# Refining a Minibinder Against PhoU, One Change at a Time

The target is PhoU from Deinococcaceae, an accessory protein of the phosphate-specific transport system, and the sequence here may be one domain of it. The binder is an 85-residue minibinder.

Target sequence: MRDQLEHSIQDIKAGFLRMLSINLEQLTLVQKGLITKNFHHLSEHAKKLDMEVDQLEHDLETMCLTAIALHQPVAGDLRFIVLVLKSLTDAERIGDYAVHVATDLEQVAGTITSGFYSDIQPLVSKLTEMMETLAYGFAEKSLRSVKDLQEMDLEVDAFYEQLQRSTLTRIMEDLRMTSSALKLTRLARSFERLGDHMVNISERIYYWITGKAFDKALSQNH

Starting design: MSEEEKEIGEYLEAIIEHFVEQGFSFEEIVSLLGEFKYFRKLAIKALKRIFGEDEEEFEEFLEEIRERDDDYSEAFEEVEEEEEQ

The two are predicted to dock like this:
Amino acid sequence: MRDQLEHSIQDIKAGFLRMLSINLEQLTLVQKGLITKNFHHLSEHAKKLDMEVDQLEHDLETMCLTAIALHQPVAGDLRFIVLVLKSLTDAERIGDYAVHVATDLEQVAGTITSGFYSDIQPLVSKLTEMMETLAYGFAEKSLRSVKDLQEMDLEVDAFYEQLQRSTLTRIMEDLRMTSSALKLTRLARSFERLGDHMVNISERIYYWITGKAFDKALSQNH
Amino acid sequence: MSEEEKEIGEYLEAIIEHFVEQGFSFEEIVSLLGEFKYFRKLAIKALKRIFGEDEEEFEEFLEEIRERDDDYSEAFEEVEEEEEQ
Repeated sequence: MRDQLEHSIQDIKAGFLRMLSINLEQLTLVQKGLITKNFHHLSEHAKKLDMEVDQLEHDLETMCLTAIALHQPVAGDLRFIVLVLKSLTDAERIGDYAVHVATDLEQVAGTITSGFYSDIQPLVSKLTEMMETLAYGFAEKSLRSVKDLQEMDLEVDAFYEQLQRSTLTRIMEDLRMTSSALKLTRLARSFERLGDHMVNISERIYYWITGKAFDKALSQNH
Repeated sequence: MSEEEKEIGEYLEAIIEHFVEQGFSFEEIVSLLGEFKYFRKLAIKALKRIFGEDEEEFEEFLEEIRERDDDYSEAFEEVEEEEEQ
């Protein structure tokens, strides 16, 4: 009845928030590795966290479909379950990309100069902030968080473009840097992809809260 | 397959029918089912049972899925092969 559906909704909400919290932990792990310049066991730790994300994906898909079968939710409750169902893949991809980033950083550590780390740190810091904002937006049903996250993604795109230009400049100054620079460009693309998945989830939060598809023109109305 | 997974498989048609009752279009329902990772084969079977034989549009959409998502396309081909036997 209503209490059983509300219980299922709260369990699904808690599960998806935990999934997002693990994604944040994965990004924080990468950020800490960059700050300390210590990449030892980075990919191993990221993979352990990603196994939890994968299990939550399976459990949440099952929980969402079970709730629909048993309780036949309508209106906002159905929109919430659809939000979670559509977002599981994005959260799993965030976990996958975090593992890819951790692996790539381990492989290039000791072959890259401090200048490359300085180029990457702002990008990782912004992505970590985006992930925090996304988790808050989900937990609190915050439309402001959706708007803020769209603005942060523009900053991520700008950092990515700056990294590409900086990489080309370094290659032109010293062709011996070409291999390291190309690995960092691939790494930066993984970060940009992370941001895209967070944006996807934020647009589904918008739909959950409003019942309307996200429209970029409307996001400019304060 | 766990007991929970078997139960969901048995009710997938009812779940899809609930989405129809709530006003989801065919395109919206198939897009949502494309997100199912652990119930893909069962979701494809349920979709075909509800929509498949009467919809030229359904066949065109299945062609799009084959082009877009390798894992979903593979599950669809397995369902097709089973039905042919």

The site lies mostly on target helices. Its greasy strip includes L65, I68, A69, L70, L78, V82 and L85. Acidic D54, E57, E61 and E92 lie around it, along with basic K86 and R93, and a loop adds Q72, P73 and V74. The binder meets this surface with its first helix, part of its second, and the loop around positions 36 to 39.

Every structure and outcome below is computed, not measured, so real binding could turn out differently. Each design is compared with the incumbent, the best design so far, which at first is the starting design.

## 1. E4->Q + F24->A + F36->H

In the binder, E4 rests on target T62, F24 on L78 and V82, and F36 on L65 and L85. The combined design scores below the incumbent, which stays. The model no longer settles on a dependable arrangement, so new contacts can't be read. Both phenylalanine changes remove greasy bulk from a greasy surface, a likely but unseparated cause.

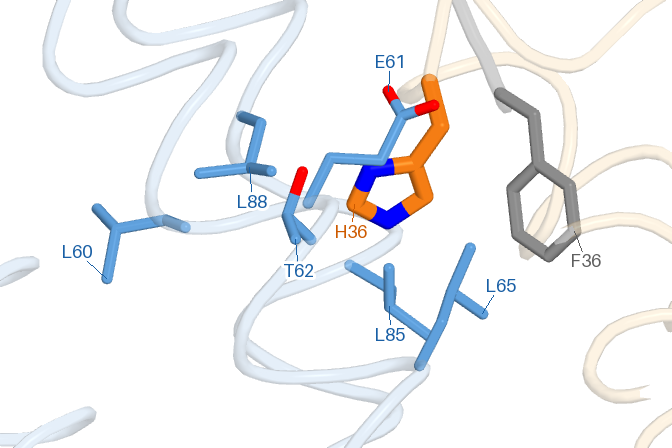
Binder change F36->H laid onto the earlier design's pose, with the old side chain gray, the new one orange and target residues such as E61, L65 and L85 blue. Each close-up shows one of several predicted models, with close polar atoms joined by dashes; the text goes by what most predictions agree on, which may be fewer bonds.

## 2. F19->I + F24->M + E35->T

F19 sits against target I68 and V82, and F24 against L78 and V82. On the second helix, E35 lies along K86 and hydrogen-bonds to T89. This trio is predicted to weaken binding greatly, and the incumbent remains. The modelled interface is again unreliable. Threonine gives up the negative charge beside K86, which may contribute, but no single change can be blamed.

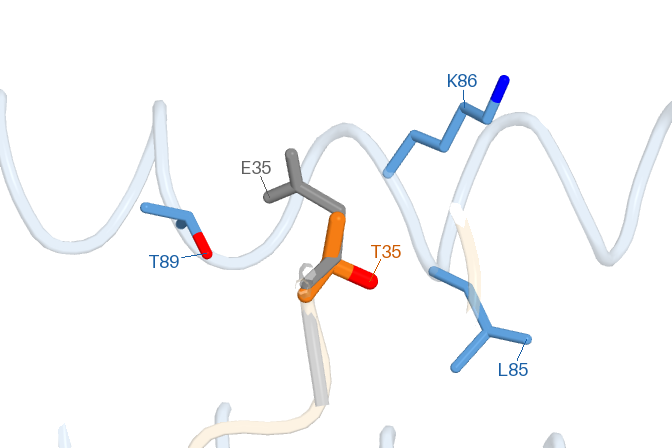
Binder change E35->T near target residues L85, K86 and T89.

## 3. I15->K

I15 is in the middle of the first helix, packed against target L65, I68 and A69. Changed alone, it takes the design far below the incumbent, which is kept. No trustworthy placement emerges for the lysine. The likely reason is charge: lysine's is costly to bury among nonpolar side chains.

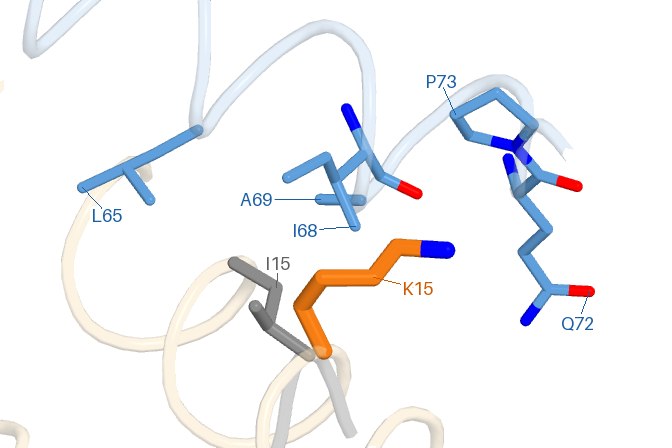
Binder change I15->K laid onto the earlier design's pose, near target residues L65, I68 and A69.

## 4. Y38->H

Y38, in the loop, packs on target E57, H58 and E61. It also hydrogen-bonds to E57, while its backbone bonds to E61. With histidine here, the design scores far above the incumbent and replaces it. H38 keeps the backbone bond and the packing on H58 and E61, and adds a side-chain hydrogen bond to E61. Elsewhere, E35 loses its bond to T89. Histidine can carry positive charge, which plausibly suits this acidic corner better than tyrosine does.

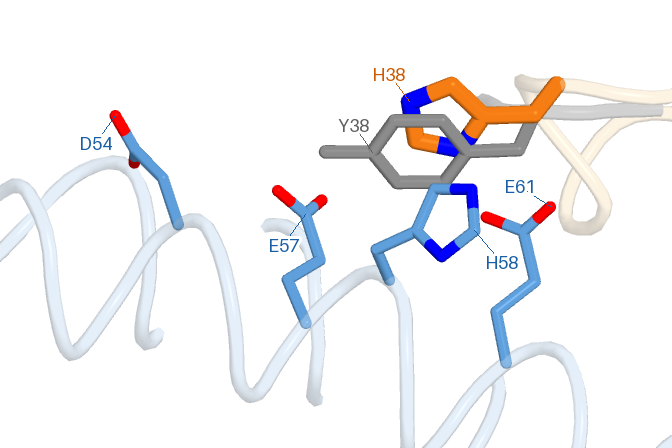
Binder change Y38->H near target residues D54, E57, H58 and E61.

## 5. I8->W + Y11->M + H38->E

I8 touches target L65, Y11 covers L65, A69 and L70, and H38 holds E61 as just described. Together the changes are predicted to weaken binding severely, so the incumbent stands. The interface is not modelled reliably. A glutamate at 38 would probably be repelled by E57 and E61, though the other two changes may matter as well.

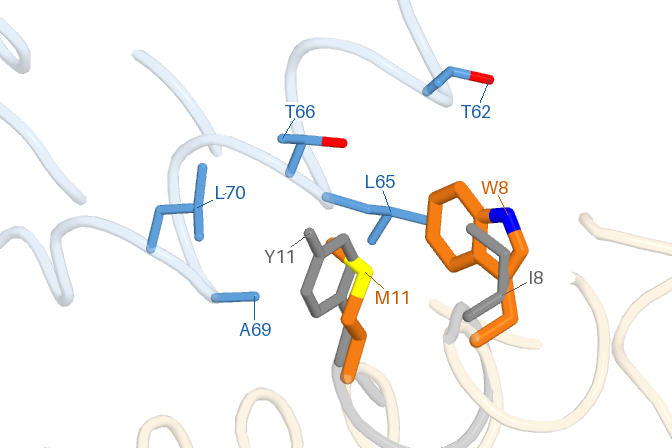
Binder changes Y11->M and I8->W near target residues T62, L65, T66, A69 and L70.

## 6. Y11->L

The same tyrosine, on L65, A69 and L70, now changes by itself. The design scores below the incumbent, which is retained. L11 still meets L65 and A69 but no longer L70, and the neighboring I8 loses L65. In this background, the smaller side chain may simply cover less of the target.

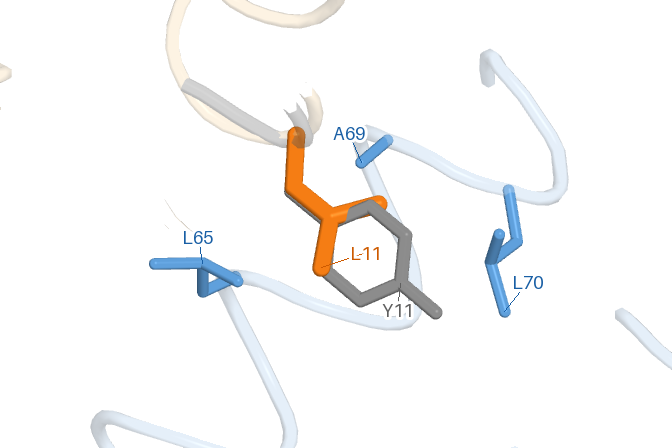
Binder change Y11->L near target residues L65, A69 and L70.

## 7. L32->I

L32, on the second helix, lies against target K86. Isoleucine in its place is predicted to weaken binding, and the incumbent carries on. I32 moves its contact to V82. F19 gains L78 and V82 but gives up I68, and E35 regains its hydrogen bond to T89. On balance these contacts look no poorer, so they don't explain the result.

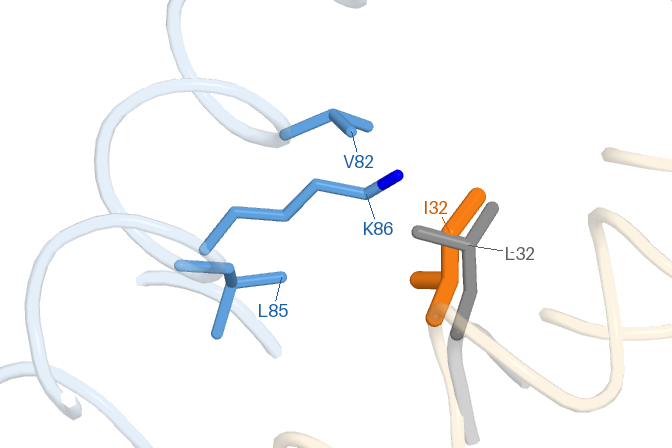
Binder change L32->I near target residues V82, L85 and K86.

## 8. Y11->F + L12->K + A14->K

Y11 packs on L65, A69 and L70. L12 also touches L65, while A14 only grazes A69. This combination falls far below the incumbent, which holds its place, and its contacts can't be modelled with confidence. Two new lysines facing nonpolar target residues are a reasonable suspect, but the design does not separate them from the change at 11.

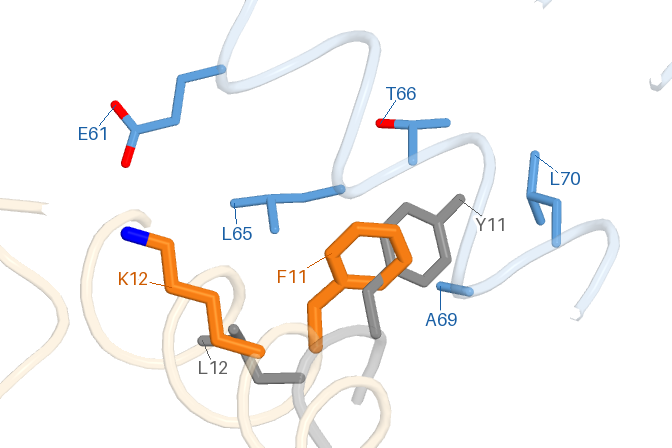
Binder changes Y11->F and L12->K near target residues E61, L65, T66, A69 and L70.

## 9. Y11->L + I15->A + K37->R

Y11 and I15 share the greasy patch of L65 and A69, with Y11 also on L70 and I15 on I68. K37, in the loop, forms a salt bridge with E57 and a backbone hydrogen bond to E61. The trio is predicted to strengthen binding and becomes the incumbent. L11 now keeps all three of the tyrosine's contacts, and A15 keeps only I68. R37 preserves both of its bonds, though it sits near the like-charged R93 of the target. A14 gains A69 and H18 gains P73, perhaps because the smaller A15 leaves them room. Since Y11->L alone scored lower earlier, the gain belongs to the combination.

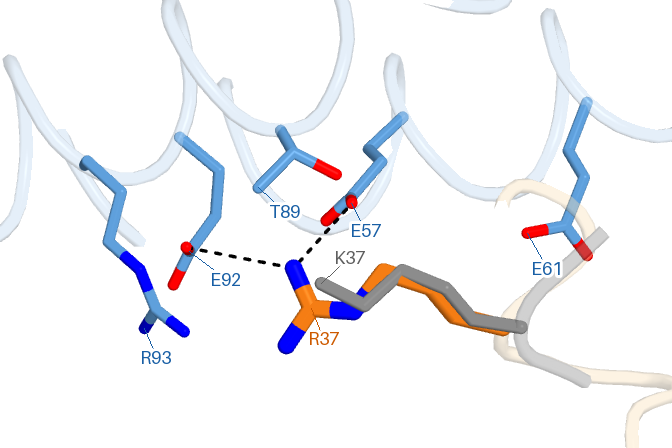
Binder change K37->R near target residues E57, E61, T89, E92 and R93.

## 10. L32->Y

L32 still rests on K86. With tyrosine there, the design scores far below the incumbent, which is unchanged. The model gives no reliable position for the new ring. Its bulk is the probable problem, in a spot that holds a mid-sized aliphatic side chain.

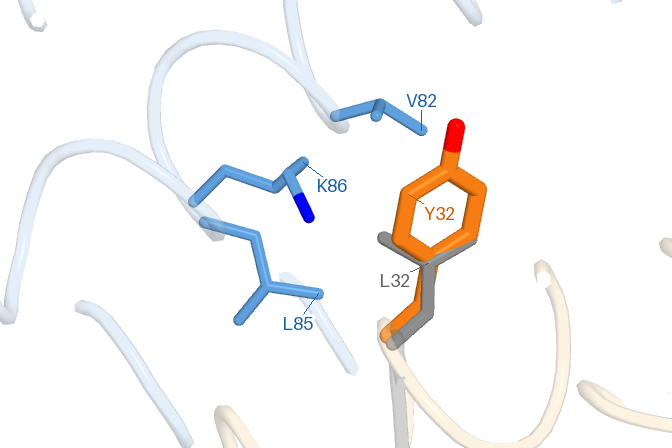
Binder change L32->Y near target residues V82, L85 and K86.

## 11. L12->E

L12 packs on target L65. Glutamate alone at this position is predicted to weaken binding greatly, leaving the incumbent in place. No dependable interface is modelled. A charged side chain is a poor match for leucine, the likeliest reason here.

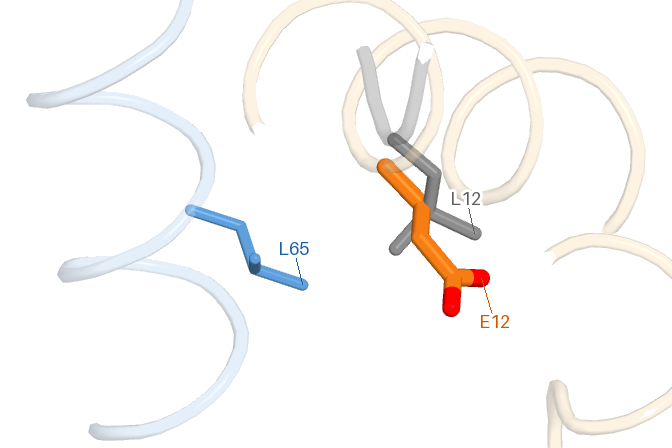
Binder change L12->E near target residue L65.

## 12. E3->P + L32->I + F36->M

E3 has no steady contact with the target. L32 touches K86, and F36 packs on E61, L65 and L85. The combined design scores above the incumbent and takes over. P3 also touches nothing steadily, I32 rests on V82, and M36 keeps E61 and L85. F19 gains V82, while R37 packs on E57 and E92 and is no longer crowded by R93. That better charge pairing may help, but the three changes arrive together and their shares are unknown.

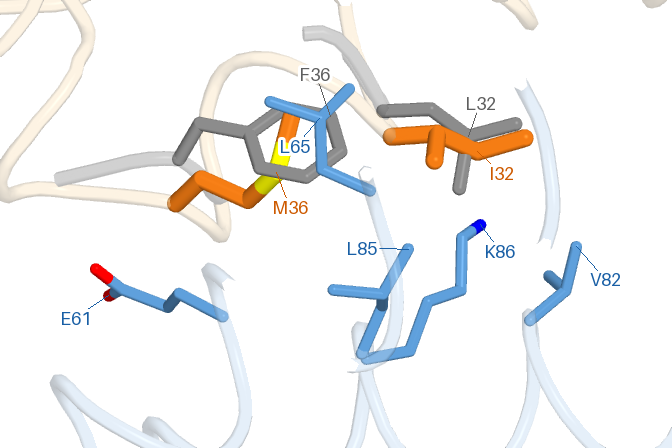
Binder changes F36->M and L32->I near target residues E61, L65, V82, L85 and K86.

## 13. M36->F

This change restores phenylalanine where M36 packs on E61 and L85. The design scores below the incumbent, so methionine stays. F36 regains L65, yet R37 loses its packing on E92. That loss may outweigh the extra greasy contact, though the contacts alone don't settle it. In this background, at least, methionine is favored over phenylalanine.

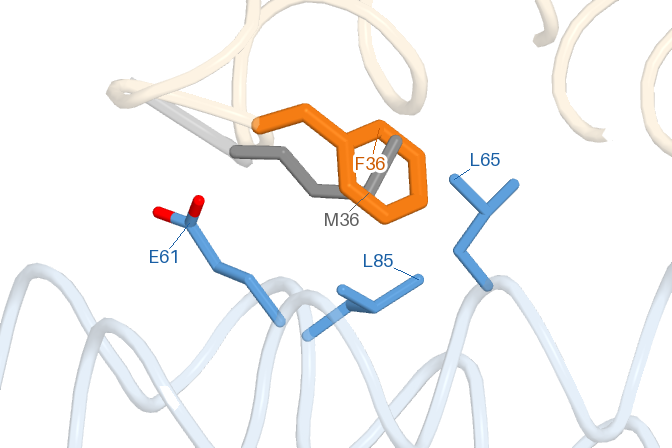
Binder change M36->F near target residues E61, L65 and L85.

## 14. L12->R + H18->G + M36->W

L12 packs on L65 and M36 on E61 and L85. H18 lies against I68, Q72 and P73, and its side chain hydrogen-bonds to the backbone of P73. Predicted binding drops sharply, and the incumbent persists. The modelled contacts are not dependable. Glycine has no side chain to replace histidine's contacts, and arginine brings charge to L65; either could contribute.

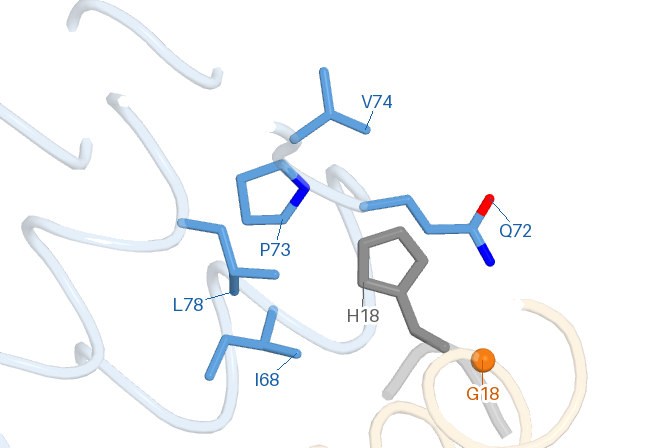
Binder change H18->G laid onto the earlier design's pose, near target residues I68, Q72, P73, V74 and L78.

## 15. S31->Y + E35->Y + M36->K

S31 only skims K86. E35 packs on L85 and K86 and hydrogen-bonds to T89, and M36 packs on E61 and L85. The design lands far below the incumbent, which remains. Y31 still only skims K86, and Y35 holds nothing steadily. K36 packs on E61 and its side chain hydrogen-bonds to the backbone of L85. L11 loses L65 and L70, and R37 its packing on E57. Losing glutamate's charge beside K86 may hurt, but the changes are not separated.

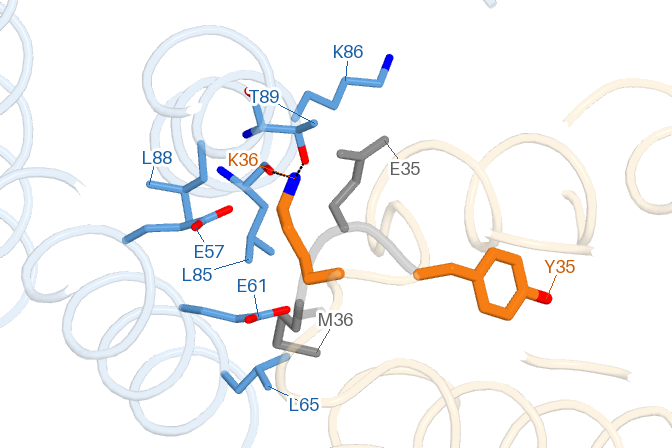
Binder changes M36->K and E35->Y near target residues E57, E61, L65, L85, K86 and T89.

## 16. G34->M

G34, near the end of the second helix, has no steady target contact. Methionine there is predicted to strengthen binding, and the design becomes the incumbent. M34 makes no steady contact either, so the interface doesn't explain the gain. Glycine is flexible and tends to loosen helices, so a steadier binder is one possibility.

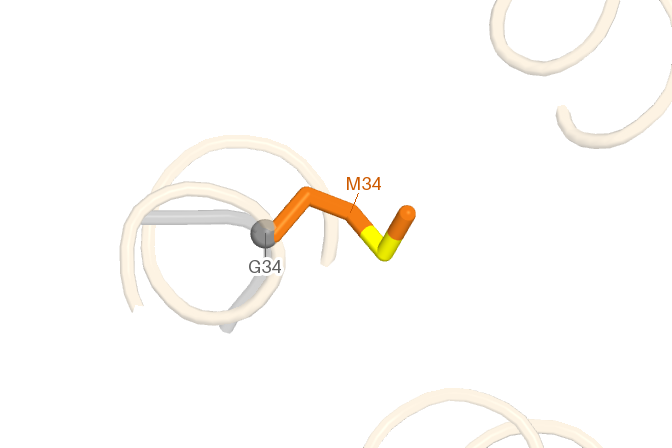
Binder change G34->M, with no target residue close enough to be drawn.

## 17. F19->H + I32->M + R37->P

F19 packs on I68, L78 and V82, and I32 on V82 and L85. R37 forms salt bridges with D54, E57 and E92, plus a backbone hydrogen bond to E61. The trio scores far below the incumbent, which is kept. Its interface can't be modelled dependably. Proline cannot carry arginine's charge, a plausible part of the loss, though the other changes may share it.

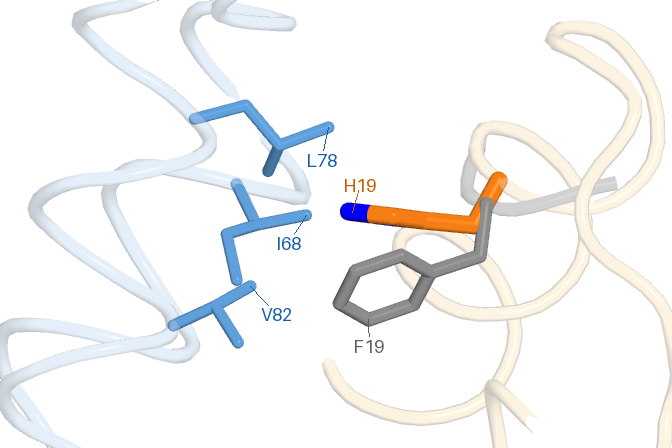
Binder change F19->H laid onto the earlier design's pose, near target residues I68, L78 and V82.

## The design that comes out ahead

The best design overall is the one carrying G34->M, which scores far above the starting design. It differs from the start by E3->P, Y11->L, I15->A, L32->I, G34->M, F36->M, K37->R and Y38->H.

Final design: MSPEEKEIGELLEAAIEHFVEQGFSFEEIVSILMEMRHFRKLAIKALKRIFGEDEEEFEEFLEEIRERDDDYSEAFEEVEEEEEQ

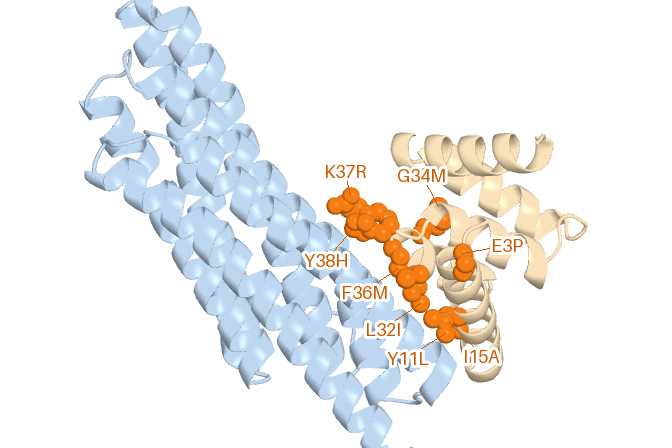
The whole final complex, with the target pale blue, the binder pale orange and the side chains that differ from the start shown as orange spheres.

## What this target wants from a binder

The predictions favor a greasy first helix against L65, I68 and A69. Position 12 should stay leucine: glutamate alone is heavily penalized, and lysine and arginine appear only in failing combinations. Position 15 accepts isoleucine or, in combination, alanine, but not lysine. At 11, leucine's value depends on its surroundings. F19 and H18 look worth keeping, though their replacements were only tried alongside other changes.

On the second helix, position 32 favors a mid-sized aliphatic side chain over tyrosine, with the choice between leucine and isoleucine depending on context. E35 suits K86 and T89, but the evidence comes from combinations. M34 shows that a position without target contacts can still matter.

The loop faces acids. Histidine at 38 has the clearest support, as a single change with a large predicted gain. A basic residue at 37 fits D54, E57 and E92, while methionine at 36 is favored over phenylalanine in the later background. The things to avoid are charge against the greasy strip, most clearly at 12 and 15, a bulky ring at 32 and, more tentatively, an acid at 38 beside E57 and E61.